The target is a cold-shock protein from Holdemania.

Target sequence: MIKGTVKFFEDKKGYGFIAGDNGVDYFFHWSDLQMEGFKKAEKDQRVTFEVIQGDRGEKAGSVCLEA

Starting nanobody, numbered sequentially along the chain: EVQLVESGGGLVQAGDSLRLSCTASGRTSSIETMAWFRQAPGKEREFVSVIHWRSGRTDYADSVRGRFSISADSAKNTVYLQMNSLKPEDTAVYYCAVTSLAMYQREPLSEWFDHWGQGTQVTVSS

Structure prediction before any mutation:
Amino acid sequence: MIKGTVKFFEDKKGYGFIAGDNGVDYFFHWSDLQMEGFKKAEKDQRVTFEVIQGDRGEKAGSVCLEA
Amino acid sequence: EVQLVESGGGLVQAGDSLRLSCTASGRTSSIETMAWFRQAPGKEREFVSVIHWRSGRTDYADSVRGRFSISADSAKNTVYLQMNSLKPEDTAVYYCAVTSLAMYQREPLSEWFDHWGQGTQVTVSS
Repeated sequence: MIKGTVKFFEDKKGYGFIAGDNGVDYFFHWSDLQMEGFKKAEKDQRVTFEVIQGDRGEKAGSVCLEA
Repeated sequence: EVQLVESGGGLVQAGDSLRLSCTASGRTSSIETMAWFRQAPGKEREFVSVIHWRSGRTDYADSVRGRFSISADSAKNTVYLQMNSLKPEDTAVYYCAVTSLAMYQREPLSEWFDHWGQGTQVTVSS
């Protein structure tokens, strides 16, 4: 599990990037968000996530907002 | 703002090599990733190669893997594309692009790049 900050989320396309605390930016899709209801993220939200292998390389999975 | 200038293009024969350069100027401190894209006549712009500025990680489109090599000289804010064993199908305008994303994505999308150069023509005759 890695911590990071949402760098942006493109509402219409349903994806964004997380600036990981390790200095790497990770792609995520809205389906990677672990929340109830409509899945979205906003810039500057703090999150935890797993680094997983996606179709285009490493991405963020199991993205959870921090309390 | 960032300015990007490509150079090194030209007309060559199949099997020849060329080295492209792309120099960044202006507000370059936010640059994290630099890439080459290319566009052949009548085709969509396609990814060629990417280099992650700080880690030095690189990746390539399958069509150029093993023939092209991307490298960087951070002291000069310059990225290079060494193109070996050129084929007629490599004929295109080659564009340099940069982004503030420090990403390790294979074949990044062109929409993820903030600034683009004017392009340099590479023509490979049979």

All structures and binding changes described here came from computation, not from measurement.

## Mutant 1

The swaps were Leu101→Arg, Ala102→Gln and Glu111→Gln, all in the binder's CDR3. Leu101 lay against the target's Lys7, Phe8, Phe17 and Asp25, and Ala102 hydrogen-bonded to that aspartate through its backbone. Glu111 formed a salt bridge with target Lys13 and a hydrogen bond with target Tyr15. Predicted binding was greatly reduced, and no reliable pose emerged. Placing arginine beside a lysine and removing a salt bridge could both have hurt.

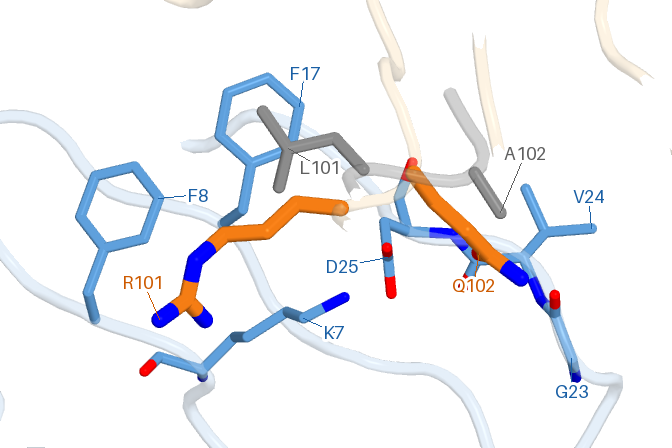
Leu101→Arg and Ala102→Gln, overlaid on the earlier pose near target Lys7, Phe17 and Asp25, with old side chains gray, new ones orange and target residues blue. These views use one predicted model apiece and draw its polar contacts as dashes; the text counts only contacts that most of the models share.

## Mutant 2

Again from the starting design, the template so far, came Leu101→Phe, Tyr104→Ala and Glu107→Thr. Leu101 covered the target's Phe8 and Phe17, Tyr104 rested on its Val24, and Glu107 grazed its Arg56. The combination was predicted to destabilize the complex. The pose was uncertain, but alanine would presumably leave the valine uncovered.

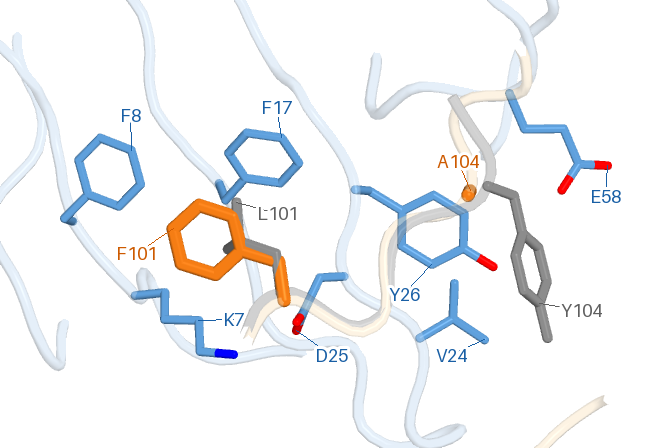
Leu101→Phe and Tyr104→Ala near target Phe8, Phe17 and Val24.

## Mutant 3

Arg54→Pro changed a CDR2 residue with no lasting target contact. Gln105→Leu replaced one that lay along target Arg56 and hydrogen-bonded to the backbone of target Glu58. Predicted binding fell, with no dependable pose. Leucine's side chain cannot hydrogen-bond, and proline may have distorted CDR2.

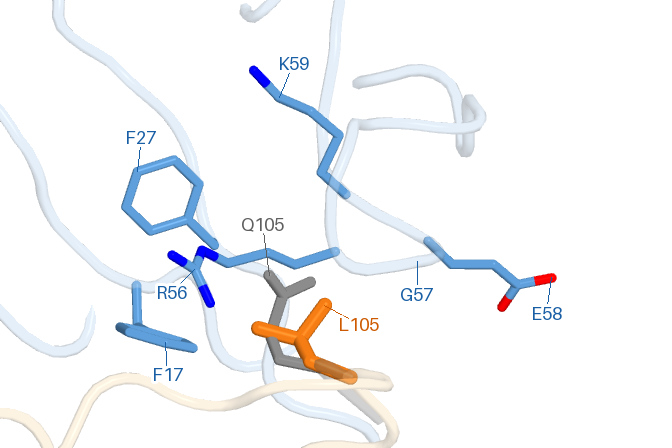
Gln105→Leu near target Phe27, Arg56 and Glu58.

## Mutant 4

Leu101→Met and Leu109→Ala replaced the leucines lying against the target's Phe8–Phe17 patch and its Arg56, respectively. Together they were predicted to destabilize the complex. The model could not place the binder with confidence, though a more flexible chain and a shorter one might both fit less snugly.

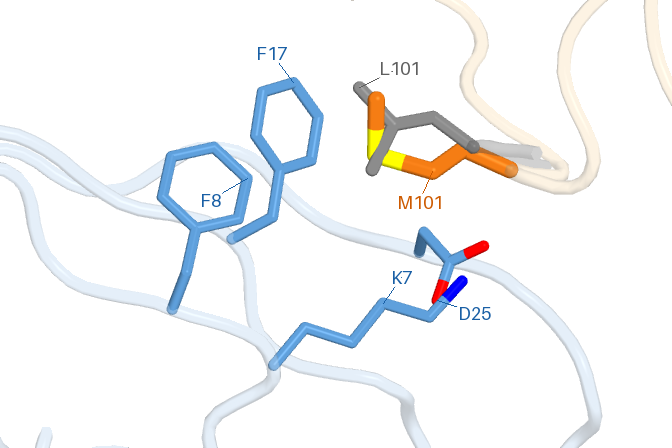
Leu101→Met near target Lys7, Phe8, Phe17 and Asp25.

## Mutant 5

Arg54→Phe, away from the interface, was combined with Leu101→Phe at the target's aromatic patch and Glu107→Thr at the edge of its Arg56. Predicted binding dropped sharply, and the pose was unresolved. Every mutant replacing Leu101 had now lost ground, hinting that leucine suited the site, although it was never changed alone.

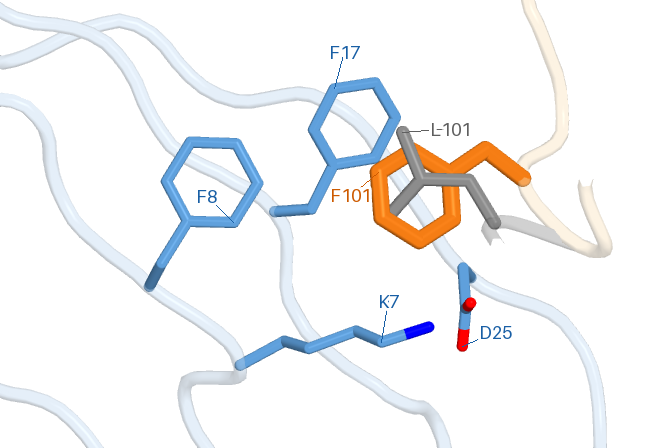
Leu101→Phe near target Lys7, Phe8 and Phe17.

## Mutant 6

Met103→Phe altered a contact with target Phe17, and Leu109→Val one with target Arg56. The pair reduced predicted binding. With no trustworthy pose, it was only a guess that the ring was too rigid or the valine too short.

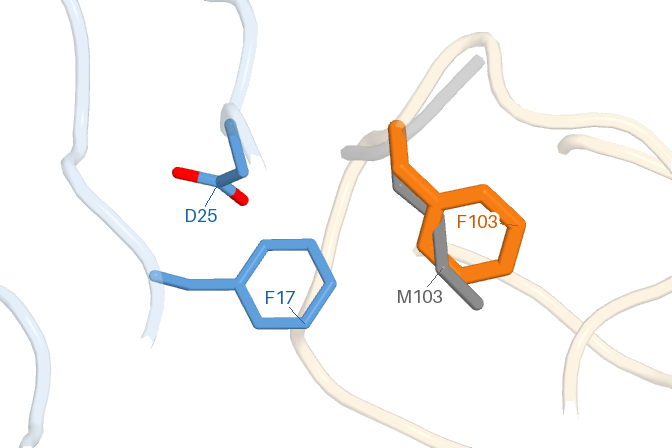
Met103→Phe near target Phe17 and Asp25.

## Mutant 7

Arg57→Lys, at a CDR2 position without steady target contact, accompanied Leu109→Gln, which replaced the leucine against target Arg56. These were predicted to destabilize the complex severely. No clear pose formed, and the old contacts did not explain so large a loss.

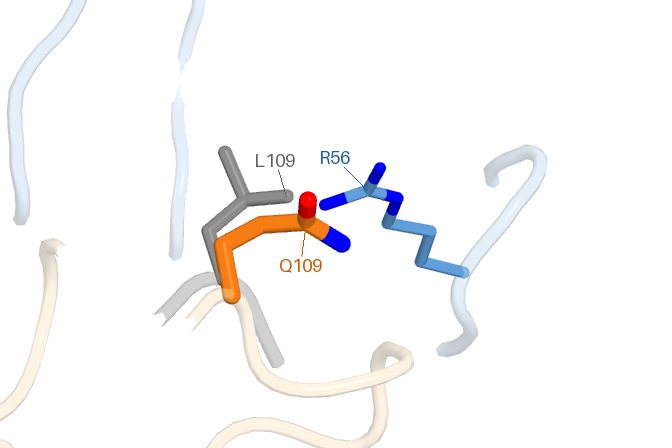
Leu109→Gln beside target Arg56, overlaid on the earlier pose.

## Mutant 8

Glu107→Asp and Leu109→Asp both lay near target Arg56, which the glutamate brushed and the leucine pressed against. Predicted binding was essentially unchanged, and the template stayed. Asp107 made a backbone hydrogen bond to the arginine, while Asp109 hardly reached it. The new bond, or the added negative charge, may have offset the lost packing.

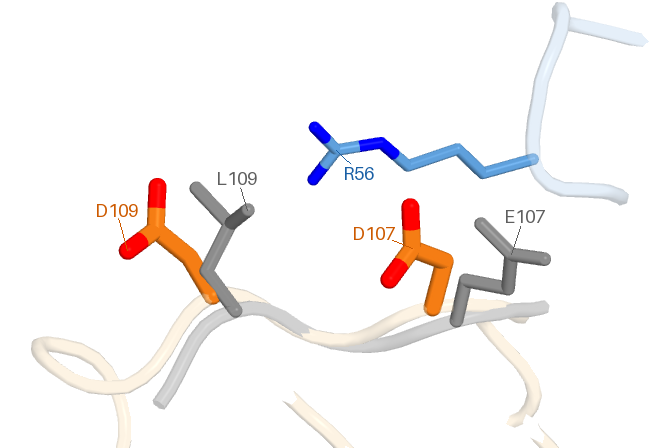
Glu107→Asp and Leu109→Asp beside target Arg56.

## Mutant 9

Ser100→Asp and Ala102→Asn changed residues that hydrogen-bonded through their backbones to the target's Lys7 and Asp25, respectively. The pair was predicted to stabilize the complex and became the template. Those bonds survived, and Asn102 added a hydrogen bond to the backbone of target Gly23. That bond and the negative charge near the lysine could each have helped.

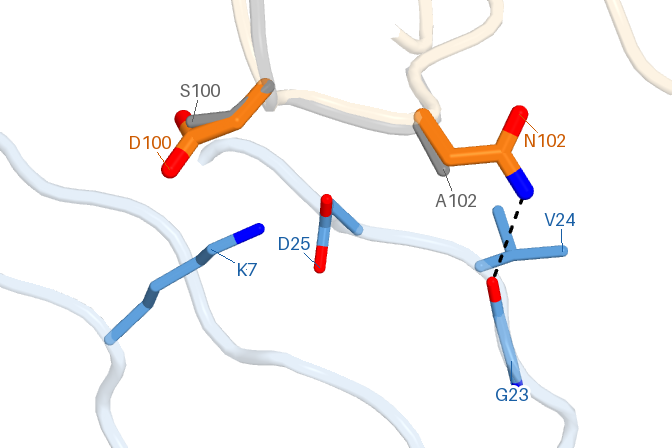
Ala102→Asn and Ser100→Asp near target Lys7, Gly23 and Asp25.

## Mutant 10

The swaps were Tyr104→Ile, Arg106→Glu and Leu109→Gln. Tyr104 rested on target Val24, and the other two lay against target Arg56. Arg106 also hydrogen-bonded to the target backbone at Asp55 and Arg56. Predicted binding was reduced. Ile104 additionally reached the target's Tyr26 and Glu58, but Glu106 kept only the backbone bond to target Arg56, which Gln109 scarcely touched. The binder's Met103, Gln105 and Glu111 also lost packing, suggesting that the loop had loosened.

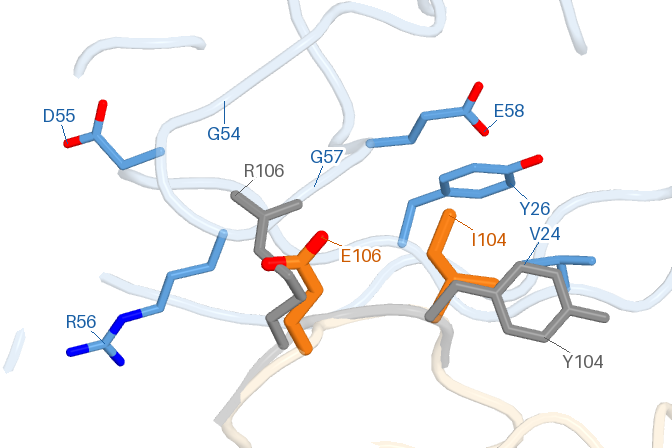
Tyr104→Ile and Arg106→Glu near target Val24, Tyr26, Asp55 and Arg56.

## Mutant 11

Asp100→Arg reversed the charge of the residue bonded to target Lys7, and Arg106→Leu replaced the one holding the target's Asp55–Arg56 loop. A steep fall in predicted binding followed, without a credible pose. Repulsion from the lysine and a weaker hold on the loop were both plausible causes.

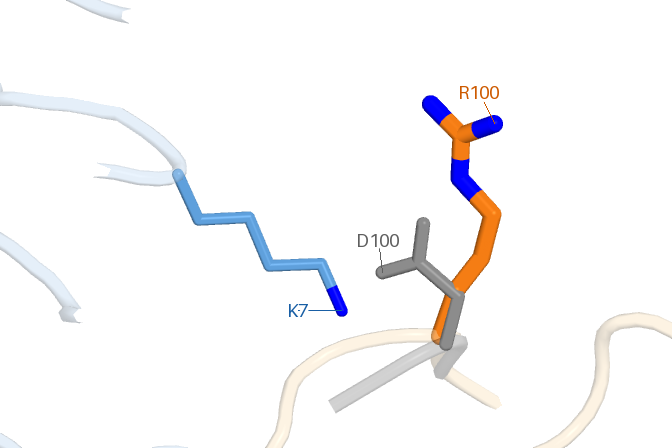
Asp100→Arg beside target Lys7, overlaid on the earlier pose.

## Mutant 12

Arg57→Phe, outside the interface, came with Gln105→Tyr. In the template, Gln105 touched the target's Phe27 and Arg56 and bonded to its Glu58 backbone. Predicted binding improved, and both swaps were carried forward. Tyr105 spread across the target's Phe17, Phe27, Arg56, Gly57 and Glu58, hydrogen-bonding to the Phe27 and Glu58 backbones. A ring with a polar tip seemed well suited to this site, even though the binder's Glu111 lost packing with target Lys13 and its bond to target Tyr15. Phe57 made no steady contact, but an indirect contribution could not be excluded.

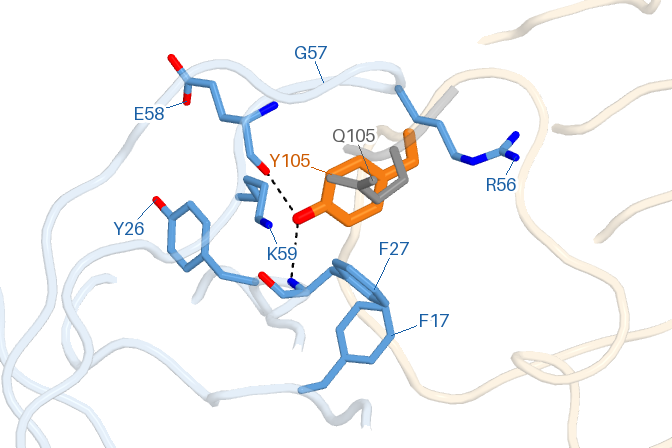
Gln105→Tyr near target Phe17, Phe27, Arg56 and Glu58.

## Mutant 13

Met103→Val and Tyr105→Ile replaced residues that both touched target Phe17, the tyrosine also spanning target Phe27 and Arg56 through Glu58. They were predicted to destabilize the complex greatly. Val103 kept that phenylalanine contact and reached target Asp25, which the binder's Leu101 lost. Ile105 touched only target Arg56, so losing the tyrosine's breadth and hydrogen bonds was the likelier cause.

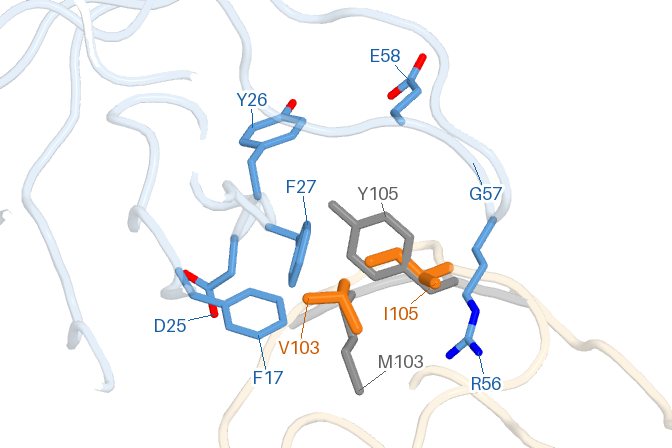
Tyr105→Ile and Met103→Val near target Phe17, Asp25, Phe27 and Arg56.

## Mutant 14

This mutant carried Asp100→Asn, Asn102→Tyr and Tyr104→Phe. Asp100 by now formed a salt bridge with target Lys7, Asn102 bonded to the target's Gly23 and Asp25, and Tyr104 covered its Val24. Predicted binding was much reduced. The binder's backbone bonds held, and both new rings touched the valine. The salt bridge and the bond to the glycine were gone, however, and hydrophobic contact apparently could not replace them.

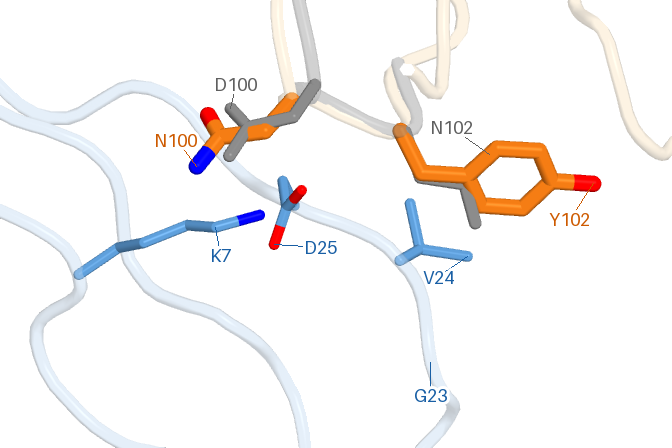
Asn102→Tyr and Asp100→Asn near target Lys7, Gly23, Val24 and Asp25.

## Mutant 15

Asn102→Asp, Tyr104→Phe and Tyr105→Arg changed the residues at the target's Gly23 and Asp25, its Val24, and its Phe27–Arg56 surface, respectively. The model predicted a strongly destabilized complex and settled on no pose. Like charges may have clashed, with Asp102 near target Asp25 and Arg105 near target Arg56.

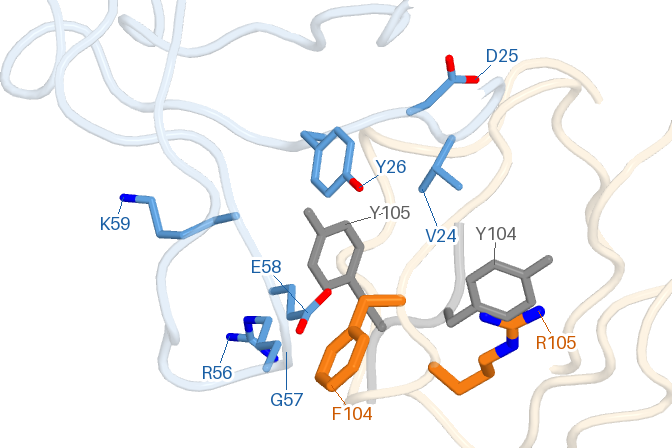
Tyr105→Arg and Tyr104→Phe near target Val24, Arg56 and Glu58, overlaid on the earlier pose.

## Mutant 16

His52→Asn and Trp53→Arg changed CDR2 residues with no steady target contact. They came with Glu107→Thr, where the template made a backbone hydrogen bond to target Arg56. Predicted binding was improved, and this became the template. Thr107 kept the bond, CDR2 stayed clear of the target, and the binder's Glu111 regained its packing against target Lys13. The contacts explained little of the gain, and no single swap could be credited.

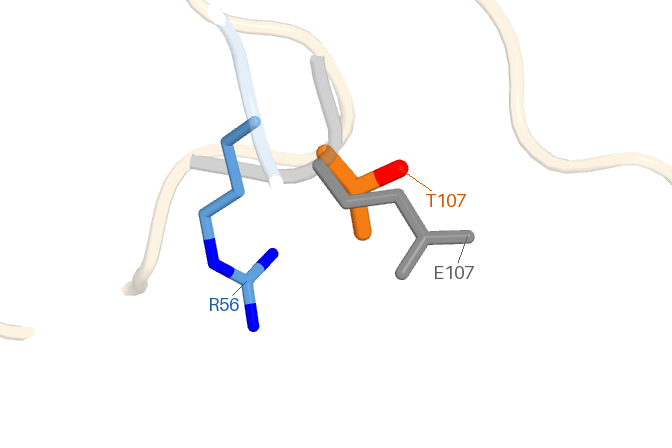
Glu107→Thr beside target Arg56.

## Mutant 17

Asn102→Lys replaced the residue bonded to target Gly23 and Asp25, and Tyr105→Trp enlarged the ring against target Phe17 and Phe27. The result was a large loss of predicted binding. Lys102 kept only the backbone bonds to the aspartate. Trp105 reached target Lys59 but lost target Phe17 and the tyrosine's hydrogen bonds, while the binder's Leu109 left target Arg56. Extra bulk seemed a poor trade for those polar contacts.

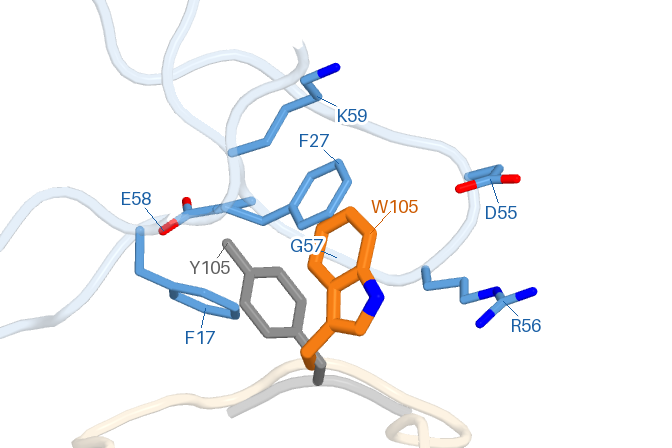
Tyr105→Trp near target Phe17, Phe27, Arg56 and Lys59.

## Mutant 18

The swaps were Arg106→Tyr and Trp112→Phe. Arg106 bonded to the target backbone at Asp55 and Arg56, and Trp112 covered the target's Tyr15, Phe17 and Phe27. Predicted binding was far weaker. Phe112 kept the same partners, but Tyr106 gave up the hydrogen bonds and lay against target Phe27 and Arg56 through Glu58. Thr107 gained a backbone pairing with target Arg56, yet Asp100 lost its salt bridge, Leu101 left target Asp25 and Tyr105 left target Phe17. The new tyrosine may have intruded on its neighbour's site and shifted the loop.

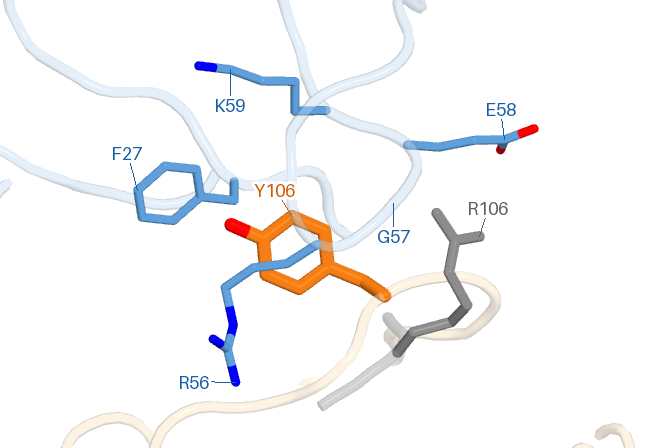
Arg106→Tyr near target Phe27, Arg56 and Glu58, with the old binder overlaid on the new pose.

## What the target wants

The best design was mutant 16, with a confidently modelled interface and far better predicted binding than the start. It carried His52→Asn, Trp53→Arg, Arg57→Phe, Ser100→Asp, Ala102→Asn, Gln105→Tyr and Glu107→Thr.

Final sequence: EVQLVESGGGLVQAGDSLRLSCTASGRTSSIETMAWFRQAPGKEREFVSVINRRSGFTDYADSVRGRFSISADSAKNTVYLQMNSLKPEDTAVYYCAVTDLNMYYRTPLSEWFDHWGQGTQVTVSS

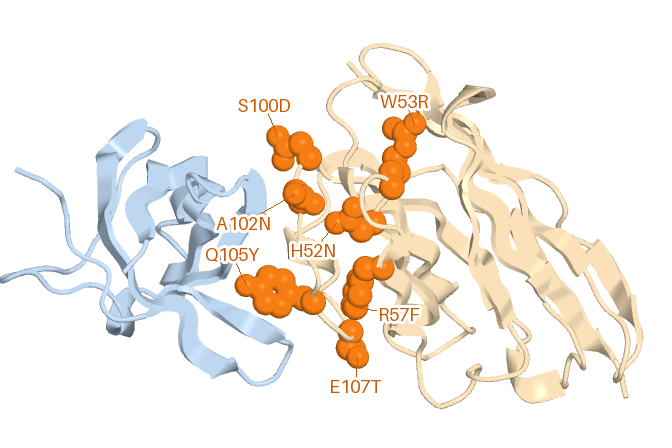
The final complex, with the target pale blue, the binder pale orange and side chains that differ from the start as orange spheres.

CDR3 carried the interface, though swaps always came in groups, so preferences at single positions remained inferences. The predictions favored hydrophobic cover from the binder's Leu101, Met103, Tyr105 and Trp112 over the target's exposed Tyr15, Phe17 and Phe27, with Tyr104 on target Val24. At binder position 105, they preferred a ring that could also hydrogen-bond to the target backbone.

Around this core, they favored acidic side chains at binder positions 100 and 111, facing target Lys7 and Lys13, and a small neutral amide at 102, reaching target Gly23. The binder's Arg106, Thr107 and Leu109 held the target's Asp55–Arg56 loop, though aspartates at 107 and 109 were tolerated together in the starting design. The predictions argued against positive charge near target Lys7, bulky or charged residues at binder position 102, and replacing the binder's Leu101, Tyr105 or Arg106.